Client: How can a minibinder grip a surface where leucine, proline and tyrosine lie among charged side chains of both signs? My target is the transcription regulator PadR N-terminal domain-containing protein from Halorientalis.

Target: MTEGESSTTTDVTYPDLSAFQRDVLIILRRLESSDEDSYGLAIKRHLEDRYDDDVNHGRLYPNLDELVELGLVERGEIDKRTNRYTLTADGLALLQSHADSLDELLD

Starting binder: LSEAEKALKFMLENAFYNYYYYEKGGGDDFDDFDDSEFEALAIRHADEFLAEFGDEDDLTAEDFVDWLEAQ

Co-folded model of the target and the binder:
């Protein structure tokens, strides 16, 4: 893989993200794997299950919007009143790269 | 408690939050709401909608929010 081939990806790296934002990406991948619709409340409830604690709407929505602005998450619609949030190719690549680095470290 | 009824109610609650965050000035003032009161409000309106229209097939989040706007 050459350095030039990633010129279309975001400049954002995994360490640039907050722990909460990293967990959002993980939850989005989990929802995708289980073929569940990834709307805000679904993401919120999965995060709450992960943390065993409440997650405020006022924390979640701005962080989802920031991940969209960073190019890691795409905001689409299930219908006109229900947004769906999915990993972009860049978001998935960022998670995969981090997973690969952990695999390298732990082997 | 059928899974279809739970899923519909969950979608209505989500539509309430989505509407308030993106369409009703909540994007700038979202932190003004007590989160527990906000959730209770969403649940109450979803329950009211379902009490009135719950017999109908094919209810959607769009139907619910259109009803909310008419309140």
């Amino acid at each position: 893989m050459t350095e030039g081939e990633s010129s279309t990806t975001t400049d954002v790296t995994y360490p640039d993200l907050s722990a909460f934002q990293r967990d959002v990406l993980i939850i989005l991948r989990r929802l995708e794997s289980s073929d569940e619709d990834s709307y805000g409340l679904a993401i919120k409830r999965h995060l709450e299950d992960r943390y065993d604690d409440d997650v405020n709407h006022g924390r979640l929505y701005p962080n989802l919007d920031e991940l969209v602005e960073l190019g890691l998450v795409e905001r689409g619609e299930i219908d006109k009143r229900t947004n769906r949030y999915t990993l972009t190719a860049d978001g998935l690549a960022l998670l995969q790269s981090h997973a690969d680095s952990l695999d390298e470290l732990l082997d | 408690l059928s899974e279809a009824e739970k899923a519909l109610k969950f979608m209505l609650e989500n539509a309430f939050y989505n509407y308030y965050y993106y369409e009703k000035g909540g994007g700038d003032d979202f932190d003004d709401f007590d989160d527990s009161e906000f959730e209770a409000l969403a649940i109450r309106h979803a329950d009211e909608f379902l009490a009135e229209f719950g017999d109908e097939d094919d209810l959607t989040a769009e139907d619910f929010v259109d009803w909310l706007e008419a309140q």

Consultant: It has to cover the nonpolar patches while leaving the polar groups with partners or access to water. The structures and binding changes discussed here are computational predictions, not observations.

Client: What does Y22L/F30Q do, in binder helices 1 and 2?

Consultant: Predicted binding is far weaker. Binder Tyr22 originally rests against target Tyr61 and Arg75 and hydrogen-bonds to Asp65 and Tyr85, while binder Phe30 covers target His57 and Gly58. The variant cannot be placed reliably. Losing the hydroxyl or either ring could be responsible.

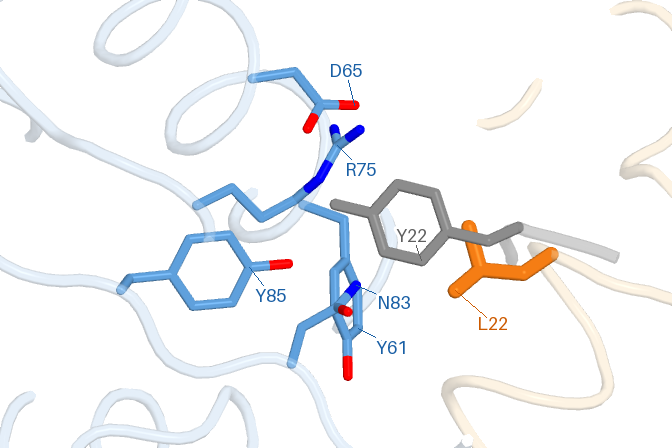
Y22L overlaid on the earlier pose, with the old side chain gray, the new one orange, and target Tyr61, Asp65, Arg75 and Tyr85 blue. Only one of the repeated predictions is pictured each time, with dashes for its possible hydrogen bonds; the description keeps to bonds found in a majority of the models.

Client: Back on the starting design, what about E23K in helix 1?

Consultant: It underperforms badly in silico. Binder Glu23 forms a salt bridge with target Arg81, and with lysine no dependable complex emerges. A positive charge there probably repels the arginine.

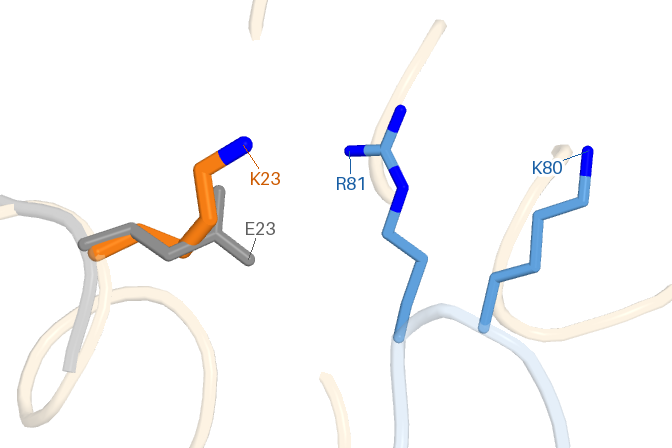
E23K beside target Lys80 and Arg81.

Client: And N18Y/V65G, in helices 1 and 4?

Consultant: The modelled interface deteriorates sharply. Binder Asn18 hydrogen-bonds to target Asn83 and the Arg81 backbone, and binder Val65 leans on that arginine. The new arrangement is uncertain. Tyrosine may crowd a polar site, or glycine may remove packing and loosen the helix.

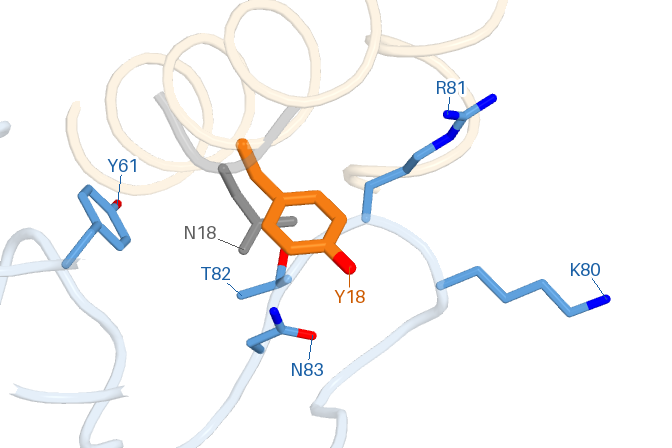
N18Y overlaid on the earlier pose, near target Tyr61, Arg81 and Asn83.

Client: How does D35N in helix 3 fare?

Consultant: It is inferior by the score. Binder Asp35 lies against target Asn56 and His57, hydrogen-bonding to the histidine's backbone. Asparagine is similar in size and can also accept hydrogen bonds, so without a trustworthy pose the loss is unexplained.

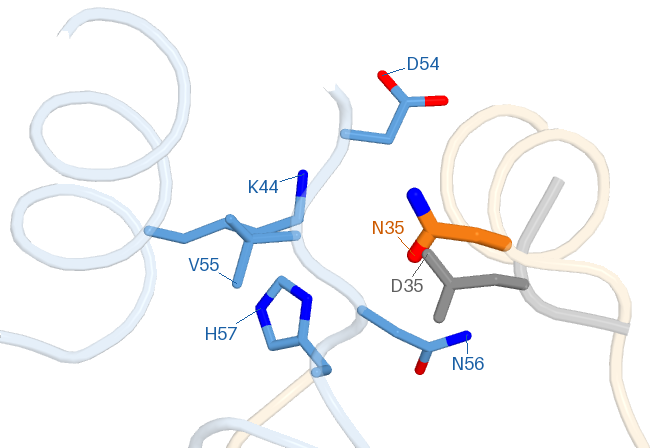
D35N near target Lys44, Asn56 and His57.

Client: What about A61L in helix 4?

Consultant: That is computed to be unfavorable, so the start remains the working design. Binder Ala61 only grazes target Asp79, Arg81 and Thr82. Leucine may be too bulky there, though its placement is unresolved.

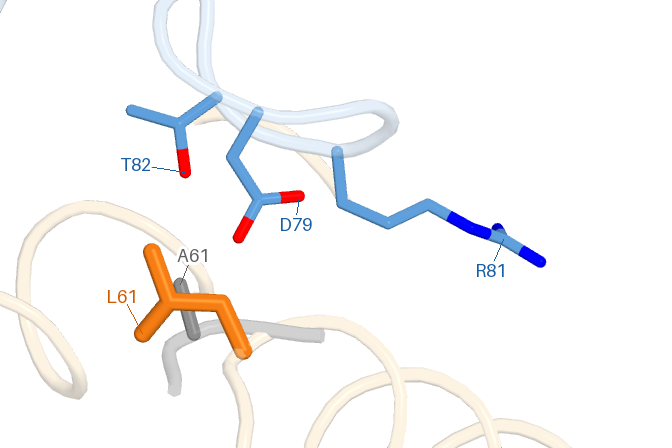
A61L beside target Asp79, Arg81 and Thr82.

Client: What happens with N14Q/E62L, in helices 1 and 4?

Consultant: Predicted binding is much weaker. Binder Asn14 nestles against target Tyr39 and Leu41 and hydrogen-bonds to the Gly40 and Leu41 backbone, while binder Glu62 touches target Arg81. The variant has no convincing bound structure. Glutamine may be too long for this spot, but the leucine could also contribute.

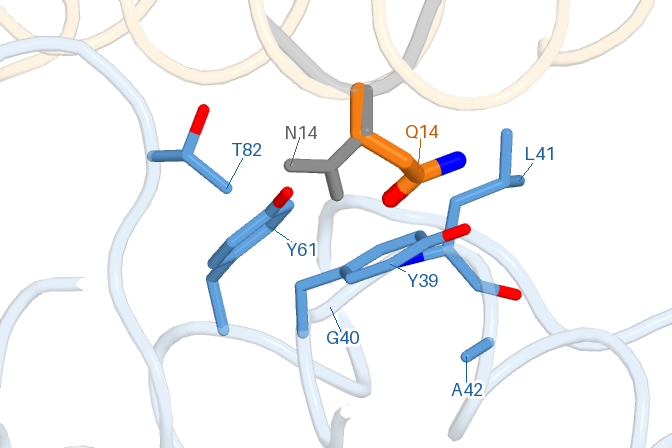
N14Q overlaid on the earlier pose, near target Tyr39, Gly40 and Leu41.

Client: And F33L, in the loop between helices 2 and 3?

Consultant: It outperforms the start in silico and becomes the working design. Binder Phe33 has no lasting target contact, and Leu33 merely brushes target His57, so the benefit is probably indirect. Binder Tyr17 now reaches target Lys44, and binder Phe30 gains a backbone hydrogen bond to His57. Meanwhile, binder Met11 loses its target packing and binder Glu39 its salt bridge to Lys44.

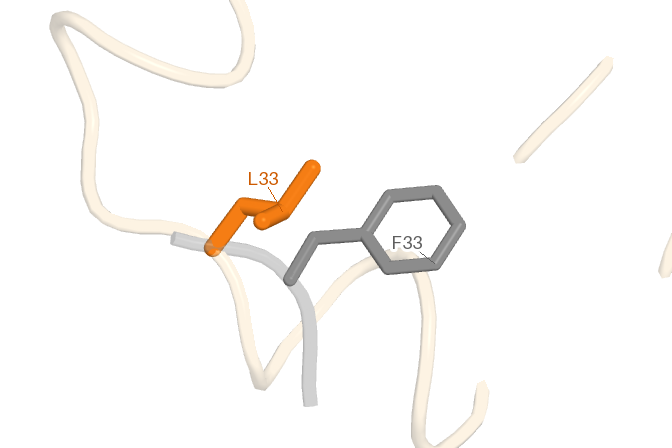
F33L, with no target residue close enough to draw.

Client: What does D35N do with Leu33 in place?

Consultant: Here it is superior by the score, and is carried forward. In this background, binder Asp35 pairs with target Lys44 but also sits near the target's acidic Glu48 and Asp54. Asn35 hydrogen-bonds to Lys44 and rests against Asp54, plausibly relieving repulsion. Binder Glu13 also gains a salt bridge with target Arg45. A nearby substitution can thus reverse an edit's effect.

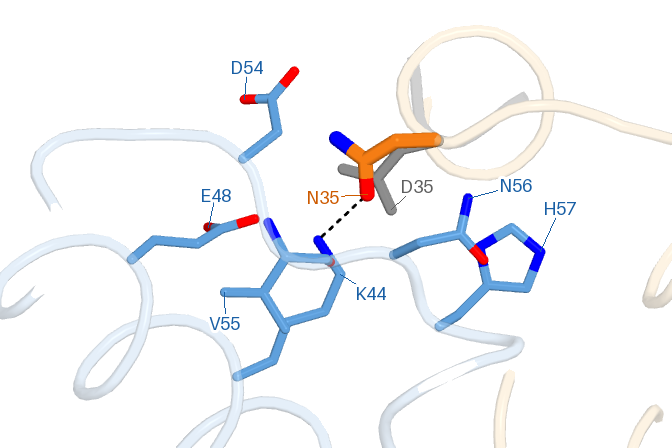
D35N among target Lys44, Glu48, Asp54 and His57.

Client: And N35Y at that same position?

Consultant: It is computed to be highly unfavorable. Binder Asn35 fits between target Lys44 and Asp54, whereas the tyrosine variant finds no reliable pose. The ring is probably too large for this polar niche.

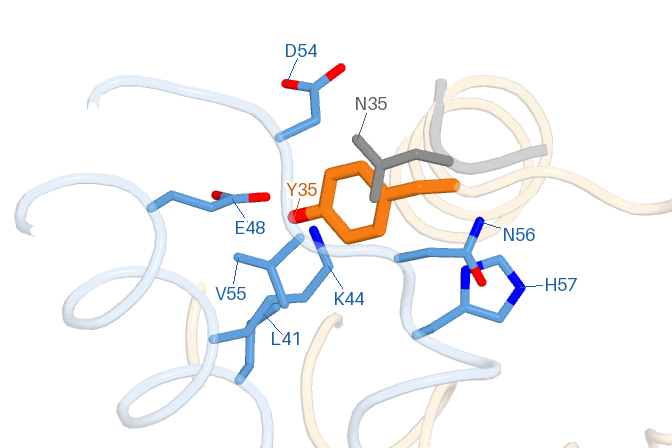
N35Y overlaid on the earlier pose, near target Lys44, Asp54 and Asn56.

Client: What about N18D in helix 1?

Consultant: The modelled interface improves, and the edit stays. Binder Asn18 hydrogen-bonds to target Asn83 and the Arg81 backbone; Asp18 instead bonds to target Tyr61 and the Asn83 backbone. A carboxylate accepts hydrogen bonds well from hydroxyl and backbone NH groups. That may outweigh losing the contacts of binder Glu13 and Tyr17 with target Arg45 and Lys44, respectively.

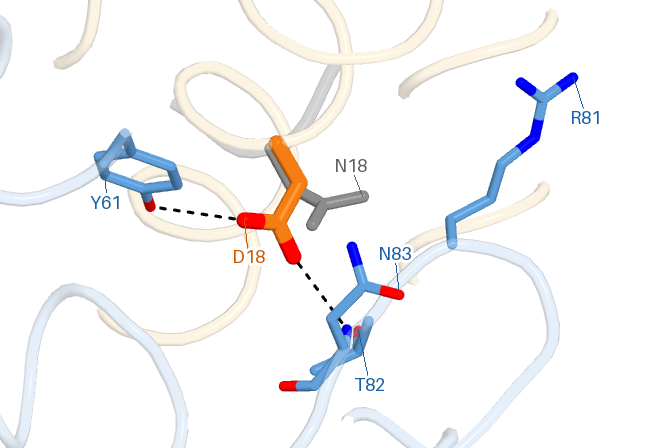
N18D beside target Tyr61, Arg81 and Asn83.

Client: How does F38D in helix 3 compare?

Consultant: It underperforms the working design in silico. Binder Phe38 lies against target His57, which Asp38 hardly reaches, and binder Phe30 loses its backbone hydrogen bond to that histidine. A short, charged side chain seems a poor cover for the ring.

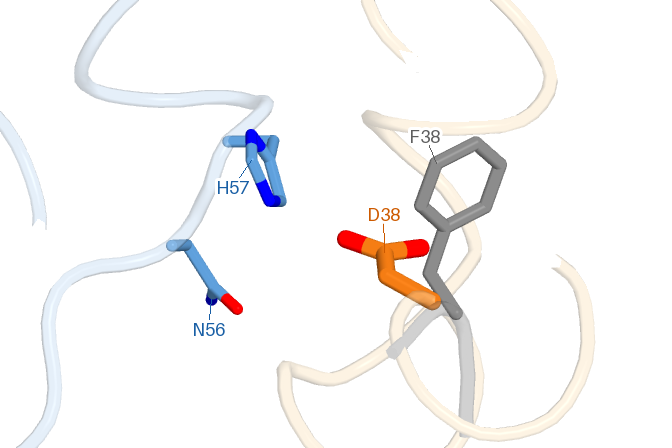
F38D near target Asn56 and His57.

Client: And Y17L in helix 1?

Consultant: Predicted binding is weaker. Binder Leu17 meets target Leu41, His57 and Tyr61 just as Tyr17 does, so those partners alone do not explain it. A broad aromatic ring may fill the space better.

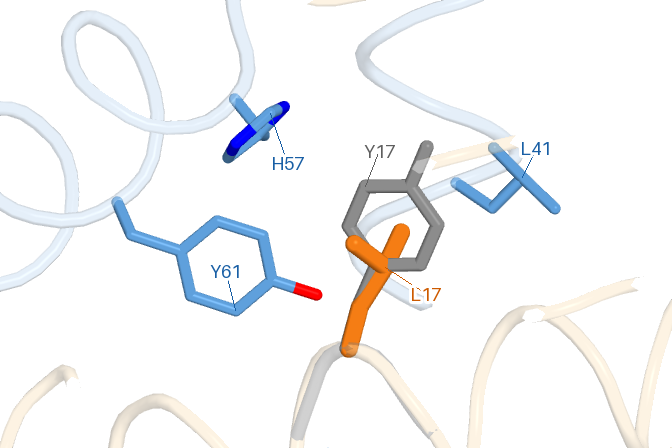
Y17L among target Leu41, His57 and Tyr61.

Client: What comes of F30M/E62K, in helices 2 and 4?

Consultant: It is about level by the score, and the working design stands. Binder Phe30 contacts target His57 and Tyr61, whereas Met30 only skims His57. Binder Lys62 keeps the glutamate's contact with target Arg81 but not with Lys80. Either these losses matter little or other shifts offset them.

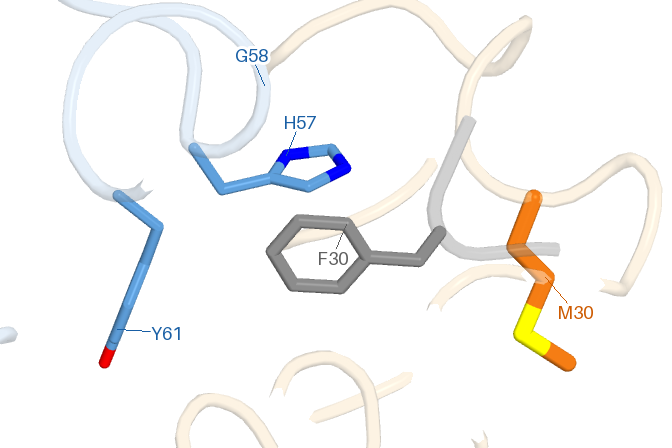
F30M near target His57, Gly58 and Tyr61.

Client: What about Y19W/D31F, in helices 1 and 2?

Consultant: Predicted binding is stronger, and both edits are kept. Binder Asp31 has no persistent target contact, but Phe31 settles onto target Gly58 and Pro62, a surface suited to a flat nonpolar ring. Binder Tyr19 grazes target Arg81, while Trp19 has no regular partner on the target. The new packing is a plausible cause, though the edits are not separated. The gain comes despite binder Glu23 losing its salt bridge to Arg81.

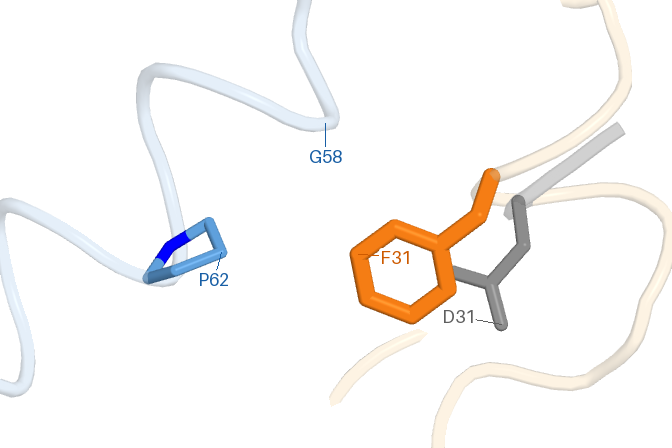
D31F beside target Gly58 and Pro62.

Client: And D18N/F31D, which restores those starting residues while retaining Trp19?

Consultant: The modelled interface deteriorates. Binder Asn18 returns to its original hydrogen bonds, giving up the one to target Tyr61, and binder Asp31 no longer covers target Gly58 and Pro62. This supports keeping Asp18 and Phe31 together, without showing each one's share.

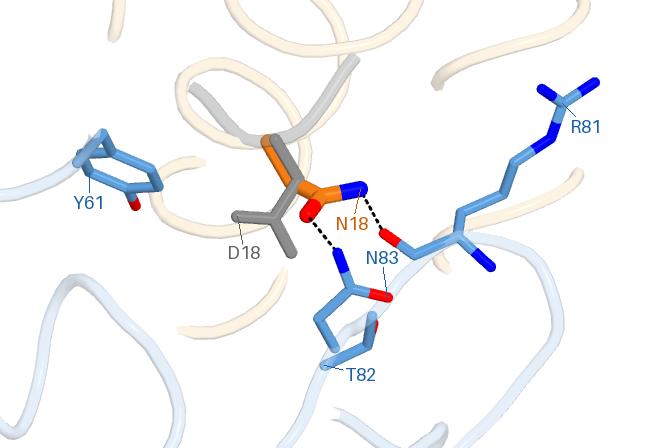
D18N near target Tyr61, Arg81 and Asn83.

Client: How does E69R in helix 4 turn out?

Consultant: It is far inferior by the score. Binder Glu69 forms a salt bridge with target Arg81, whereas Arg69 makes no sustained target contact. Binder Met11 also loses its target packing, and binder Asn14 its hydrogen bond to the target Gly40 backbone. Replacing attraction with repulsion may unsettle the wider interface.

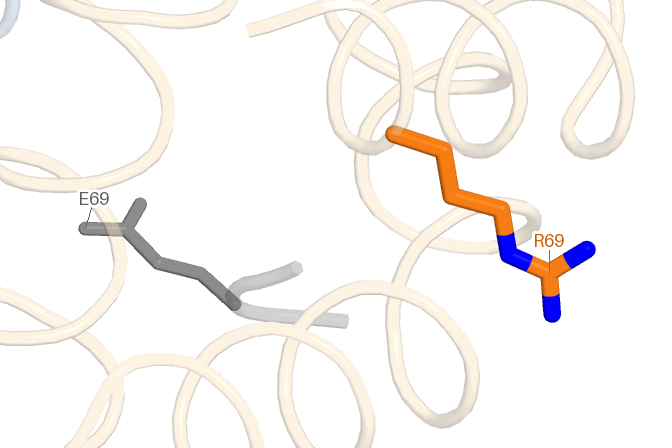
E69R with the old binder overlaid on the new pose and no target residue close enough to draw.

Client: What about N14A/F38M, in helices 1 and 3?

Consultant: The pair is computed to be favorable and joins the working design. Binder Ala14 gives up the asparagine's hydrogen bonds to the target backbone but still touches Tyr39 and Leu41. Binder Met38 covers target His57 as Phe38 does. Elsewhere, binder Phe10 reaches target Ala42 and binder Tyr17 reaches target Lys44, although some other packing is lost. Smaller or more flexible side chains may let the helices seat better, but neither edit can take sole credit.

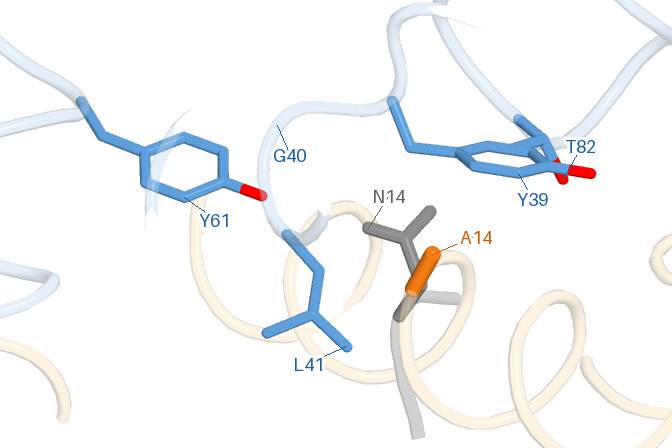
N14A beside target Tyr39, Gly40 and Leu41.

Client: Which design is best overall?

Consultant: The current one, carrying N14A/N18D/Y19W/D31F/F33L/D35N/F38M. It far outperforms the start in silico, and its interface is modelled with confidence.

Final binder: LSEAEKALKFMLEAAFYDWYYYEKGGGDDFFDLDNSEMEALAIRHADEFLAEFGDEDDLTAEDFVDWLEAQ

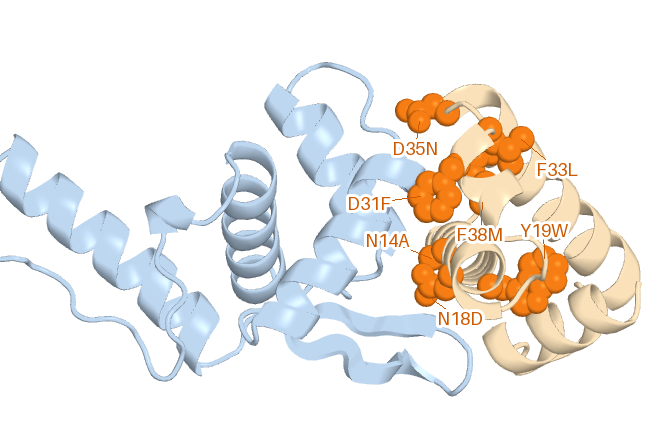
The whole final complex, with the target pale blue, the binder pale orange and side chains that differ from the start as orange spheres.

Client: So what does this target want from a binder?

Consultant: The predictions favor an aromatic face on helix 1. Binder Phe10 covers target Tyr39 and Leu41, and binder Tyr17, preferred to leucine, sits among target Leu41, His57 and Tyr61. Binder Tyr21 and Tyr22 lean on Tyr61 and hydrogen-bond to target Asp65. Among these rings, a small residue suits binder position 14, and aspartate at 18 bonds to target Tyr61 and Asn83.

Around target His57, Gly58 and Pro62, they favor nonpolar cover from binder Phe30, Phe31 and Met38, with Leu33 in the loop. Once that leucine is present, a compact, neutral asparagine suits binder position 35, beside target Asp54. Target Arg81 is best met by acidic partners on helix 4, binder Asp66 and Glu69, with Val65 alongside.

The predictions argue against positive charge at binder positions 23 and 69, tyrosine at 35, leucine at 61 and aspartate at 38. Enlarging positions 14 or 18, or removing Tyr22, also looks risky, though that evidence comes only from paired edits.